# Side-chain swaps in an antibody Fv against an MGMT family protein

The target is an MGMT family protein from the Bacteroidota/Chlorobiota group.

Target sequence: MTAGGNKKNGSGKDFYERVFEVVARIPEGKVTTYGAIARHLGTGGSARLVGWALNSTLSEEKAGTNEGQTMLPCHRVVNRNGELTGKAWFGGDVMEDLLRSEGVRFDPDGSVDMSRHYWEP

Starting Fv, with the heavy chain (HC) and light chain (LC) each numbered sequentially: VH: EVQLVESGGGLVQPGGSLRLSCAASGFTFSNSTMNWVRQAPGKGLEWVGQIGDADDDYTTHYAESVKGRFTISRDDSKNSLYLQMNSLKTEDTAVYYCARLGWTIPDPRSYWGQGTTVTVSS VL: DIVMTQTPLSLSVTPGQPASISCKSSQSVELLPGYIELNWVLQKPGQSPQRLIYEASKRDSGVPDRFSGSGSGTDFTLKISRVEAEDVGVYYCMQSASLTTFGQGTKLEIK

Backbone model:
């Protein structure tokens, strides 16, 4: 149990900014996972929070405020098994199309070939 | 069409052991944090514990009242959640629910089973 | 542990009248800015629990719009604008910000 009580945060950056900084570093043609980002940030067991941060940003962009964060490669984040669990937020086949345009290969079951394309932050 | 079906409840003496099972279908079990929640007769809901998915290295957490006596495990190949209960006490008498309590991308929904009854009595 | 305190613990309401249930947490249940892990769960007589509200104010699918959740910080409220006979049961607030904790429950009855 970890209480979030009165705390003075000395990091200088919020959780959203830290997630986005990692996402920005994912190379073209590579993918990483929600869990890998969480482990890198030291939030262990918090893939859900990483997913939430990306999901909230994509939902705001989808609601049409602007292209905003269109240069962040959120399409390069997949689940542990290489599945495109976030594809609904991109609409249609957009997530897959972006990955294929970057040379990402897929296994026969439709998941990313993680042996070829996985990137650890 | 989501289902969580608990089984394995029954009558057991104090100090005994019992193993509960929960079979899941209709959602992606393998990327869900799964929970056990219990309800003693005439009482409110009490969280028993949880187990994370593989991205969480299957980390378990337990309520203080059951630490050291109960063990949660899962088998993702069978879409199944388990609760091993040892050193049972009369206060462990309850209906035990298997539950997905929270959000997983992209599915925000919550799922509860119908419960299985455990009675600990001399 | 985050302690969840509900008031009242029992509520008797004439059909058609409003009902309001308060839930106070011992510490913040906001995991991230804009992400509140506060839920409302209903257990109807003889049934399994079912979630009504998540993220403090979002209704689950199929939940009538007479149910509304609100609140921030540590103070949360569930309102039923017009109570119907099918609304009887025990209402729990539940946090999932730090593990999971339920309130004591509020029993809603029709008088």
């Amino acid at each position: 149990m970890t209480a979030g009580g009165n705390k003075k945060n000395g990091s200088g950056k919020d959780f959203y900014e830290r997630v986005f900084e990692v996402v920005a570093r994912i190379p073209e043609g590579k993918v990483t996972t929600y869990g890998a980002i969480a482990r890198h940030l030291g939030t262990g067991g918090s893939a859900r929070l990483v997913g939430w941060a990306l999901n909230s940003t994509l939902s705001e962009e989808k609601a049409g405020t602007n292209e905003g964060q269109t240069m962040l490669p959120c399409h390069r984040v997949v689940n542990r098994n290489g599945e495109l669990t976030g594809k609904a937020w991109f609409g249609g086949d957009v997530m897959e199309d972006l990955l294929r345009s970057e040379g990402v290969r897929f296994d026969p079951d439709g998941s990313v070939d993680m042996s070829r394309h996985y990137w650890e932050p | 069409e989501v289902q969580l079906v608990e089984s394995g409840g029954g009558l057991v003496q104090p100090g005994g052991s019992l193993r509960l099972s929960c079979a899941a279908s209709g959602f992606t079990f393998s990327n869900s944090t799964m929970n056990w929640v219990r309800q003693a007769p005439g009482k409110g809901l009490e969280w028993v514990g949880q187990i994370g998915d593989a991205d969480d290295d299957y980390t378990t957490h337990y309520a203080e009242s059951v630490k050291g006596r109960f063990t949660i495990s899962r088998d993702d190949s069978k879409n199944s959640l388990y609760l091993q209960m040892n050193s049972l006490k009369t206060e462990d008498t309850a209906v035990y629910y298997c539950a997905r309590l929270g959000w997983t991308i992209p599915d925000p929904r919550s799922y509860w089973g119908q419960g299985t009854t455990v009675t600990v009595s001399s | 542990d985050i302690v969840m305190t509900q008031t009242p613990l029992s509520l008797s309401v004439t059909p058609g009248q409003p009902a309001s249930i308060s839930c106070k947490s011992s510490q913040s249940v906001e995991l991230l800015p804009g992400y509140i892990e506060l839920n409302w769960v209903l257990q109807k007589p003889g049934q399994s629990p079912q979630r009504l509200i998540y993220e403090a104010s979002k209704r689950d699918s199929g939940v009538p719009d007479r149910f509304s959740g609100s609140g921030s910080g540590t103070d949360f409220t569930l309102k039923i604008s017009r109570v119907e006979a099918e609304d009887v049961g025990v209402y729990y607030c539940m946090q999932s910000a730090s593990l999971t904790t339920f309130g004591q429950g509020t029993k809603l009855e029709i008088k």

All structures and binding effects described here are predicted by computation, not measured in a laboratory.

Step 1. HC T33->L, in CDR-H1, is predicted to be helpful. The threonine has no stable contact with the target, whereas the leucine rests against target R48, and HC I105 picks up a contact with target W89. A longer nonpolar side chain plausibly suits the hydrocarbon stem of the arginine. The swap is carried forward.

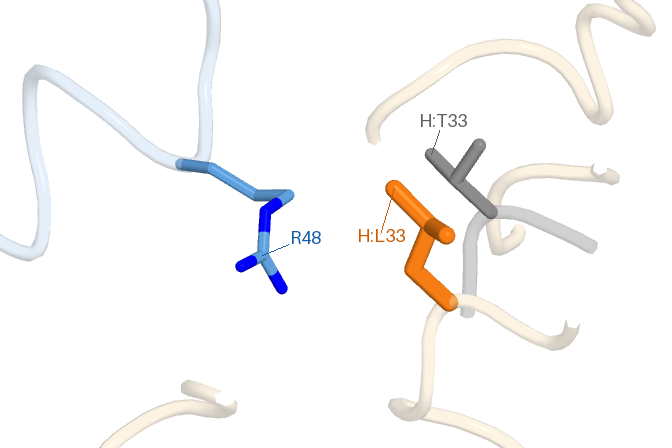
HC T33->L beside target R48, with the old side chain in gray, the new one in orange and the target in blue. Throughout, dashed lines are the polar contacts of just the one model drawn; the text follows the consensus of the predictions, so the two can differ.

Step 2. With HC G52->L, in CDR-H2, predicted affinity increases. Neither residue makes a lasting contact with the target, but two nearby aspartates gain hydrogen bonds: HC D55 to the backbone of target G35, and HC D56 to the backbone of target S46 and A47. The benefit may be indirect, with leucine steadying a loop that glycine leaves flexible. This swap is also kept.

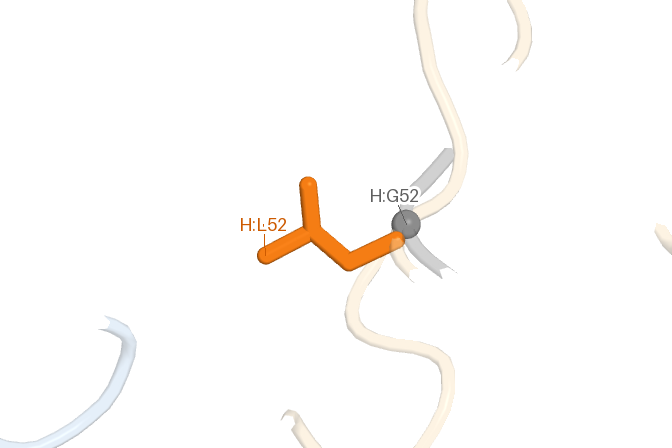
HC G52->L, with no target residue near enough to be drawn.

Step 3. HC T104->G, in CDR-H3, is predicted to bind worse than the best design so far. The position has no stable target contact before or after, so the contacts do not explain the loss. One possibility is that glycine loosens the loop between HC W103 and HC I105, both of which touch the target. The threonine stays.

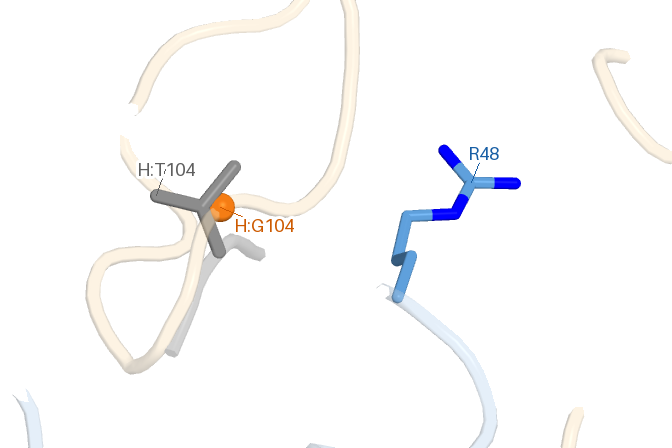
HC T104->G, shown with target R48.

Step 4. HC I105->T, in CDR-H3, is predicted to be very harmful. The isoleucine lies against target Y34, G51 and W89. Threonine keeps the first two contacts and adds a hydrogen bond to the backbone of target R48, but no longer reaches target W89. Elsewhere, HC P106 gains a contact with target T85, while HC D55 loses its hydrogen bond to the backbone of target G35. In this variant the new contacts apparently fail to make up for the lost ones, and the swap is dropped.

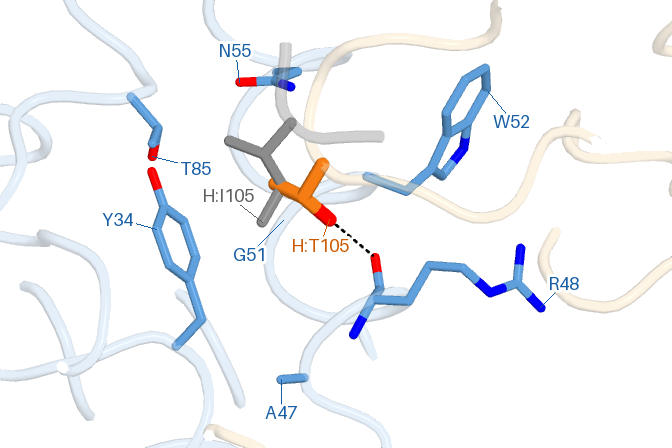
HC I105->T among target Y34, R48, G51, T85 and their neighbors.

Step 5. Predicted affinity is much lower with LC P33->Y, in CDR-L1. The proline sits against target Y16 and forms a hydrogen bond to it through its own backbone. The tyrosine variant cannot be placed reliably on the target, so its contacts are unknown. Proline may hold the loop in a shape that a bulkier, more flexible residue cannot preserve. It is retained.

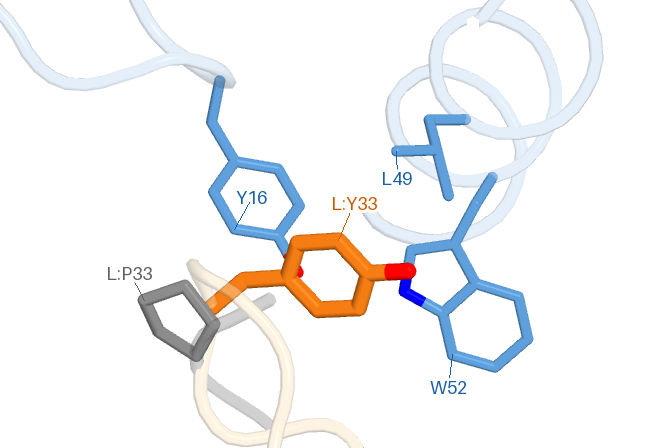
LC P33->Y laid onto the earlier design's pose, with target Y16, L49 and W52.

Step 6. HC P106->W, in CDR-H3, is predicted to be harmless but brings no clear gain. Proline touches only target W89. Tryptophan keeps that contact, adds target Y34, L54, N55, L58, T85 and G86, and forms a hydrogen bond to target Y34. Meanwhile HC I105 loses its contact with target W89, so the large ring may partly displace packing that already exists. Covering more surface is not enough here, and the swap is not kept.

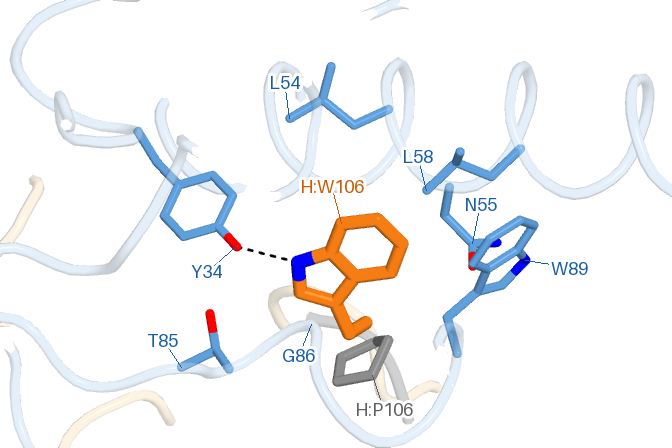
HC P106->W with target Y34, L54, N55, L58, T85, G86 and W89.

Step 7. With HC W103->D, in CDR-H3, predicted affinity decreases. The tryptophan spans target R48, G51, W52 and N55 along a helix, whereas aspartate meets only target R48, forming a salt bridge. Other residues gain a few contacts with target R48 and W52, but HC D55 lets go of target G35 and HC I105 of target Y34. A charge pair seems a poor substitute for the broad aromatic surface, and the tryptophan stays.

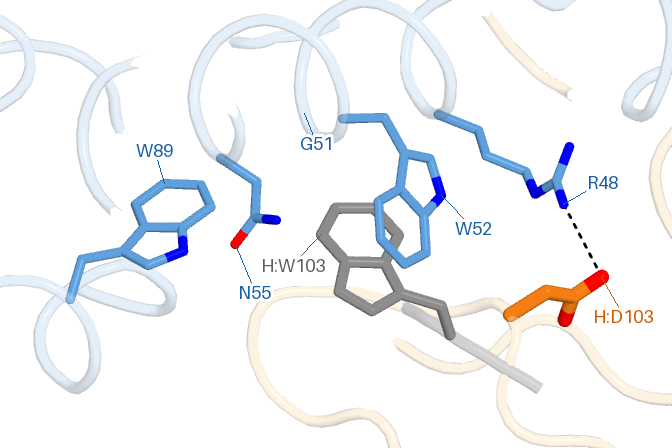
HC W103->D with target R48, G51, W52, N55 and W89.

Step 8. HC I105->T + LC L31->V, in CDR-H3 and CDR-L1, leaves predicted affinity about the same. The valine touches target L49, as the leucine does. The threonine keeps the isoleucine's contacts with target Y34 and W89 and exchanges target G51 for T85. Unlike in step 4, the contact with target W89 and the bond from HC D55 to target G35 both survive, which may account for the milder result. How the LC swap would bring this about is unclear. Neither swap is kept.

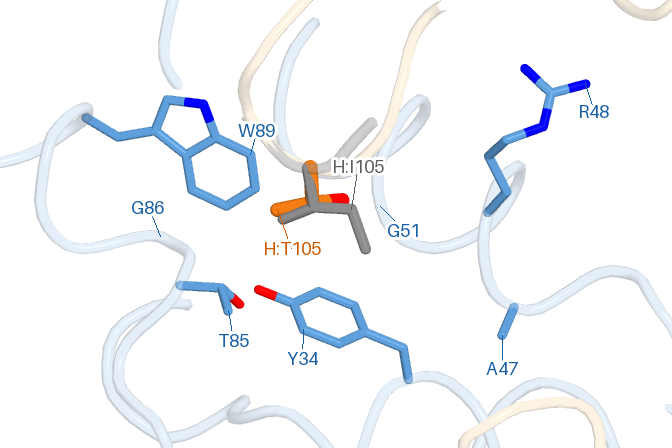
HC I105->T from the paired swap, with target Y34, G51, T85, W89 and their neighbors.

Step 9. HC F29->S + HC S110->L, in CDR-H1 and CDR-H3, is predicted to bind much better. Neither original residue has a stable target contact. The new serine only grazes target E83 and T85, and the leucine makes no lasting contact. The Fv does shift on the target, however: HC N31 gains a hydrogen bond to target T85, and HC D55 and W103 settle against target Y34. In exchange, HC W103 leaves target W52, and HC I105 gives up its packing with target Y34 and W89. The gain probably comes from this repositioning, though neither swap is tested alone and neither can take the credit. Both become part of the best design so far.

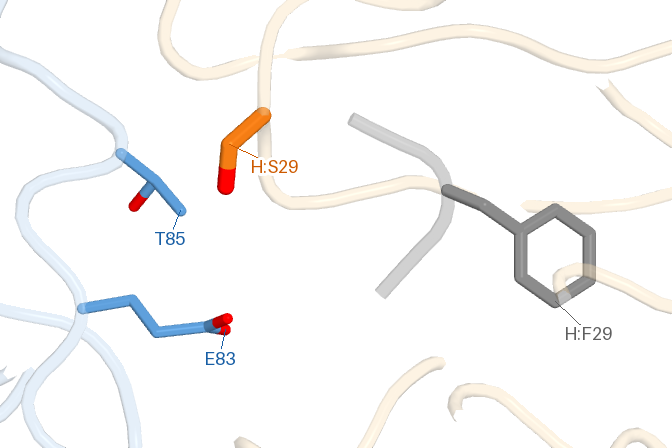
HC F29->S near target E83 and T85, with the old binder laid onto the new pose.

Step 10. Predicted affinity decreases sharply with HC S30->D + HC A54->E, in CDR-H1 and CDR-H2. HC position 30 only brushes target T85 in either form. The alanine lies against target R80 and makes a backbone hydrogen bond to it, which the glutamate replaces with a salt bridge. HC N31 gains packing with target T85, but HC D55 and D56 lose their bonds to the backbone of target Y34 and G45, respectively. Extra negative charge may disturb an already acidic CDR-H2, although the effects of the two swaps cannot be separated. Both are dropped.

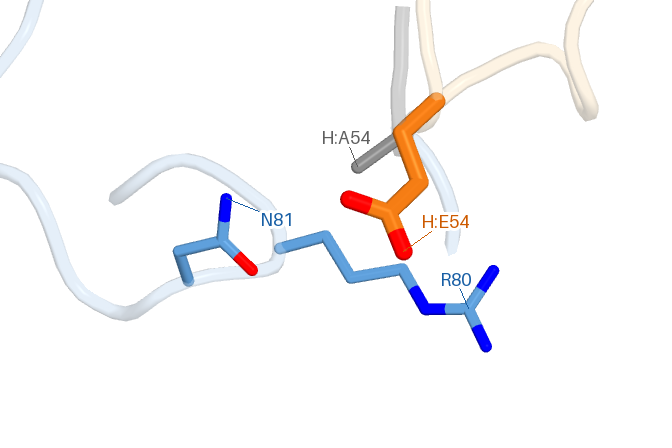
HC A54->E with target R80 and N81.

Step 11. HC I105->V is predicted to be harmless, with essentially no change. In the shifted pose the isoleucine only skims target T85 and W89, and valine is just as loosely associated with target N55, A88 and W89. The position now appears peripheral, so losing one carbon matters little. The best design so far keeps isoleucine.

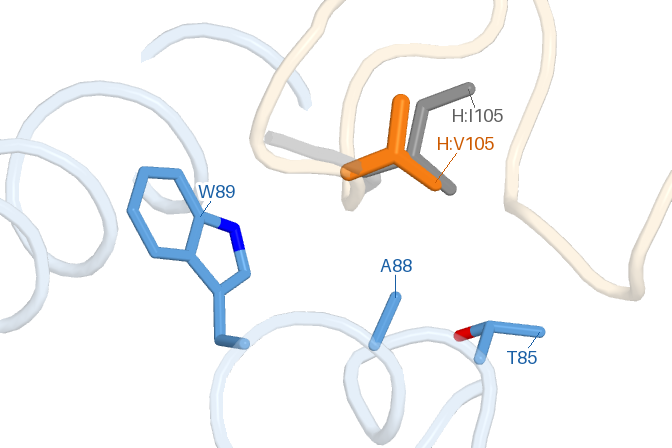
HC I105->V with target T85, A88 and W89.

Step 12. HC W103->D, now made in the design from step 9, is predicted to be harmful. Here the tryptophan contacts target Y34, A47, R48 and G51, and its backbone bonds to target N55. Aspartate again makes a salt bridge with target R48, and its backbone bonds to target W52 instead. The pose moves, and despite some new contacts, HC N31 loses its hydrogen bond to target T85 and HC T104 its contact with target Y34. Both backgrounds thus seem to favor the large ring, which is retained.

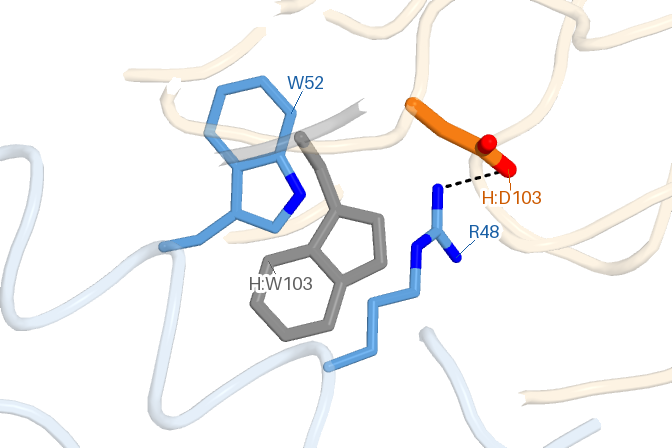
HC W103->D with target R48 and W52, the old binder laid onto the new pose.

Step 13. HC N31->D, in CDR-H1, is predicted to bind much worse. Locally it adds contacts: asparagine forms a hydrogen bond to target T85, while aspartate bonds to and lies against both target N79 and T85. HC S30 and L33 also gain contacts. However, HC D55 comes away from target Y34, HC T104 loses its bond to the backbone of target T85, and LC Y35 loses its bond to target R48. These losses, or the cost of burying a charge, may outweigh the gains. The asparagine stays.

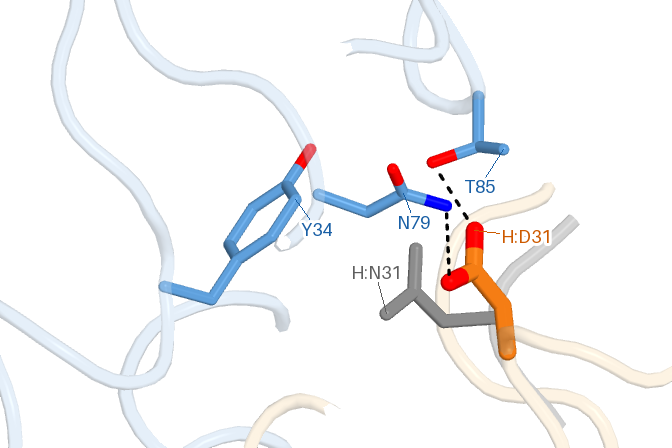
HC N31->D with target Y34, N79 and T85.

Step 14. For HC N31->D + HC T104->G, predicted affinity is much lower. The aspartate is left with only a faint contact to target T85 in place of the asparagine's hydrogen bond. In the current pose the threonine touches target Y34 and T85, bonds to the backbone of T85 and bonds through its own backbone to target W89, whereas glycine merely grazes target G51. LC Y35 again loses its bond to target R48. Since HC N31->D is predicted to be very harmful alone, the glycine's share is uncertain. Neither swap is kept.

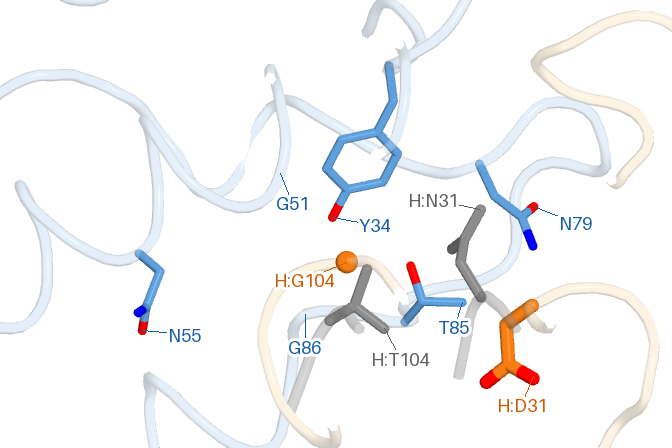
HC N31->D + HC T104->G with target Y34, G51, N55, N79, T85 and G86.

Step 15. HC D55->I, in CDR-H2, is predicted to be very harmful. The aspartate forms hydrogen bonds to the backbone of target Y34, G35 and R80, and fits against these residues and target N79. No dependable pose emerges for the variant. An isoleucine side chain cannot form hydrogen bonds, so the swap probably removes a polar anchor. It is dropped.

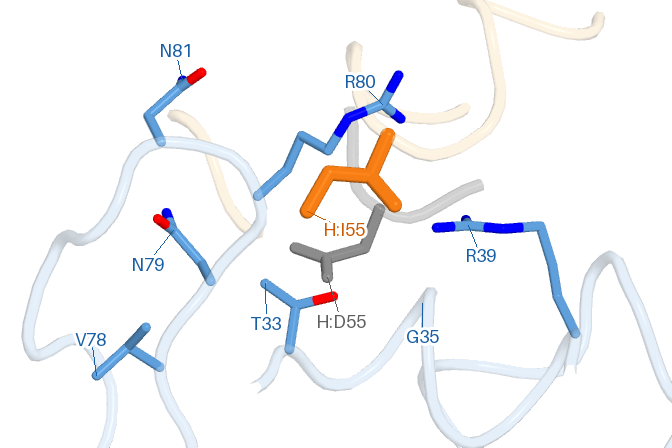
HC D55->I laid onto the earlier design's pose, with target G35, N79, R80 and their neighbors.

Step 16. With HC D56->S, also in CDR-H2, predicted affinity decreases greatly. The aspartate bonds to the backbone of target G45, S46 and A47, where a loop leads into a helix, while serine only brushes target A47. HC S30 and N31 gain contacts, but HC T104 loses its packing with target Y34 and its bond to target T85. Exposed backbone amides at the start of a helix generally suit a carboxylate, and serine likely lacks the reach and charge to replace it. The aspartate stays.

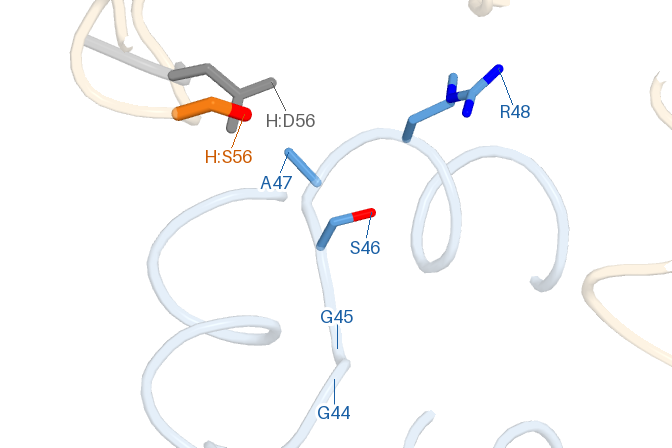
HC D56->S with target G44, G45, S46, A47 and R48.

The best design overall is the one from step 9, which carries HC F29->S + HC T33->L + HC G52->L + HC S110->L and an unchanged LC. It is predicted to bind much better than the starting Fv, and its interface is modelled with confidence.

Final sequence: VH: EVQLVESGGGLVQPGGSLRLSCAASGFTSSNSLMNWVRQAPGKGLEWVGQILDADDDYTTHYAESVKGRFTISRDDSKNSLYLQMNSLKTEDTAVYYCARLGWTIPDPRLYWGQGTTVTVSS VL: DIVMTQTPLSLSVTPGQPASISCKSSQSVELLPGYIELNWVLQKPGQSPQRLIYEASKRDSGVPDRFSGSGSGTDFTLKISRVEAEDVGVYYCMQSASLTTFGQGTKLEIK

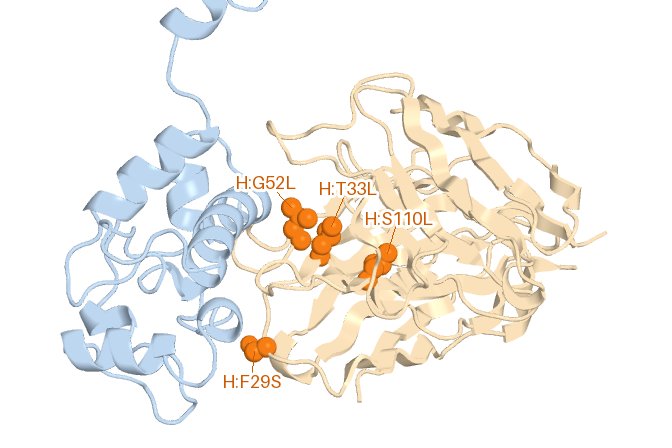
The whole final complex, with the target in pale blue, the binder in pale orange and the side chains that differ from the start as orange spheres.

Against this target, the predictions favor aspartates at HC 55 and 56, which bond to the target backbone around Y34 to G35 and G45 to A47. In CDR-H3 they favor a broad aromatic side chain at HC 103, lying across target Y34, A47, R48 and G51, and threonine over glycine at HC 104. Neutral asparagine is preferred at HC 31, facing target T85, and proline at LC 33, against target Y16. The modelled interface also includes LC L31 and L32 on the nonpolar patch around target L49, LC Y35 and E37 at target R48, and HC A54 and D57 at target R80, though none of these is tested alone.

The predicted gains come from positions with little direct contact: leucines at HC 33 and 52, and serine at HC 29 together with leucine at HC 110. Valine at HC 105 and tryptophan at HC 106 appear tolerated where tried, without adding anything. The predictions argue against replacing either anchoring aspartate, trading HC W103 for a salt bridge, or adding acids at HC 31 or at HC 30 and 54 together. An extra contact is worth little in these models if it costs the hydrogen bonds to the target backbone that are already in place.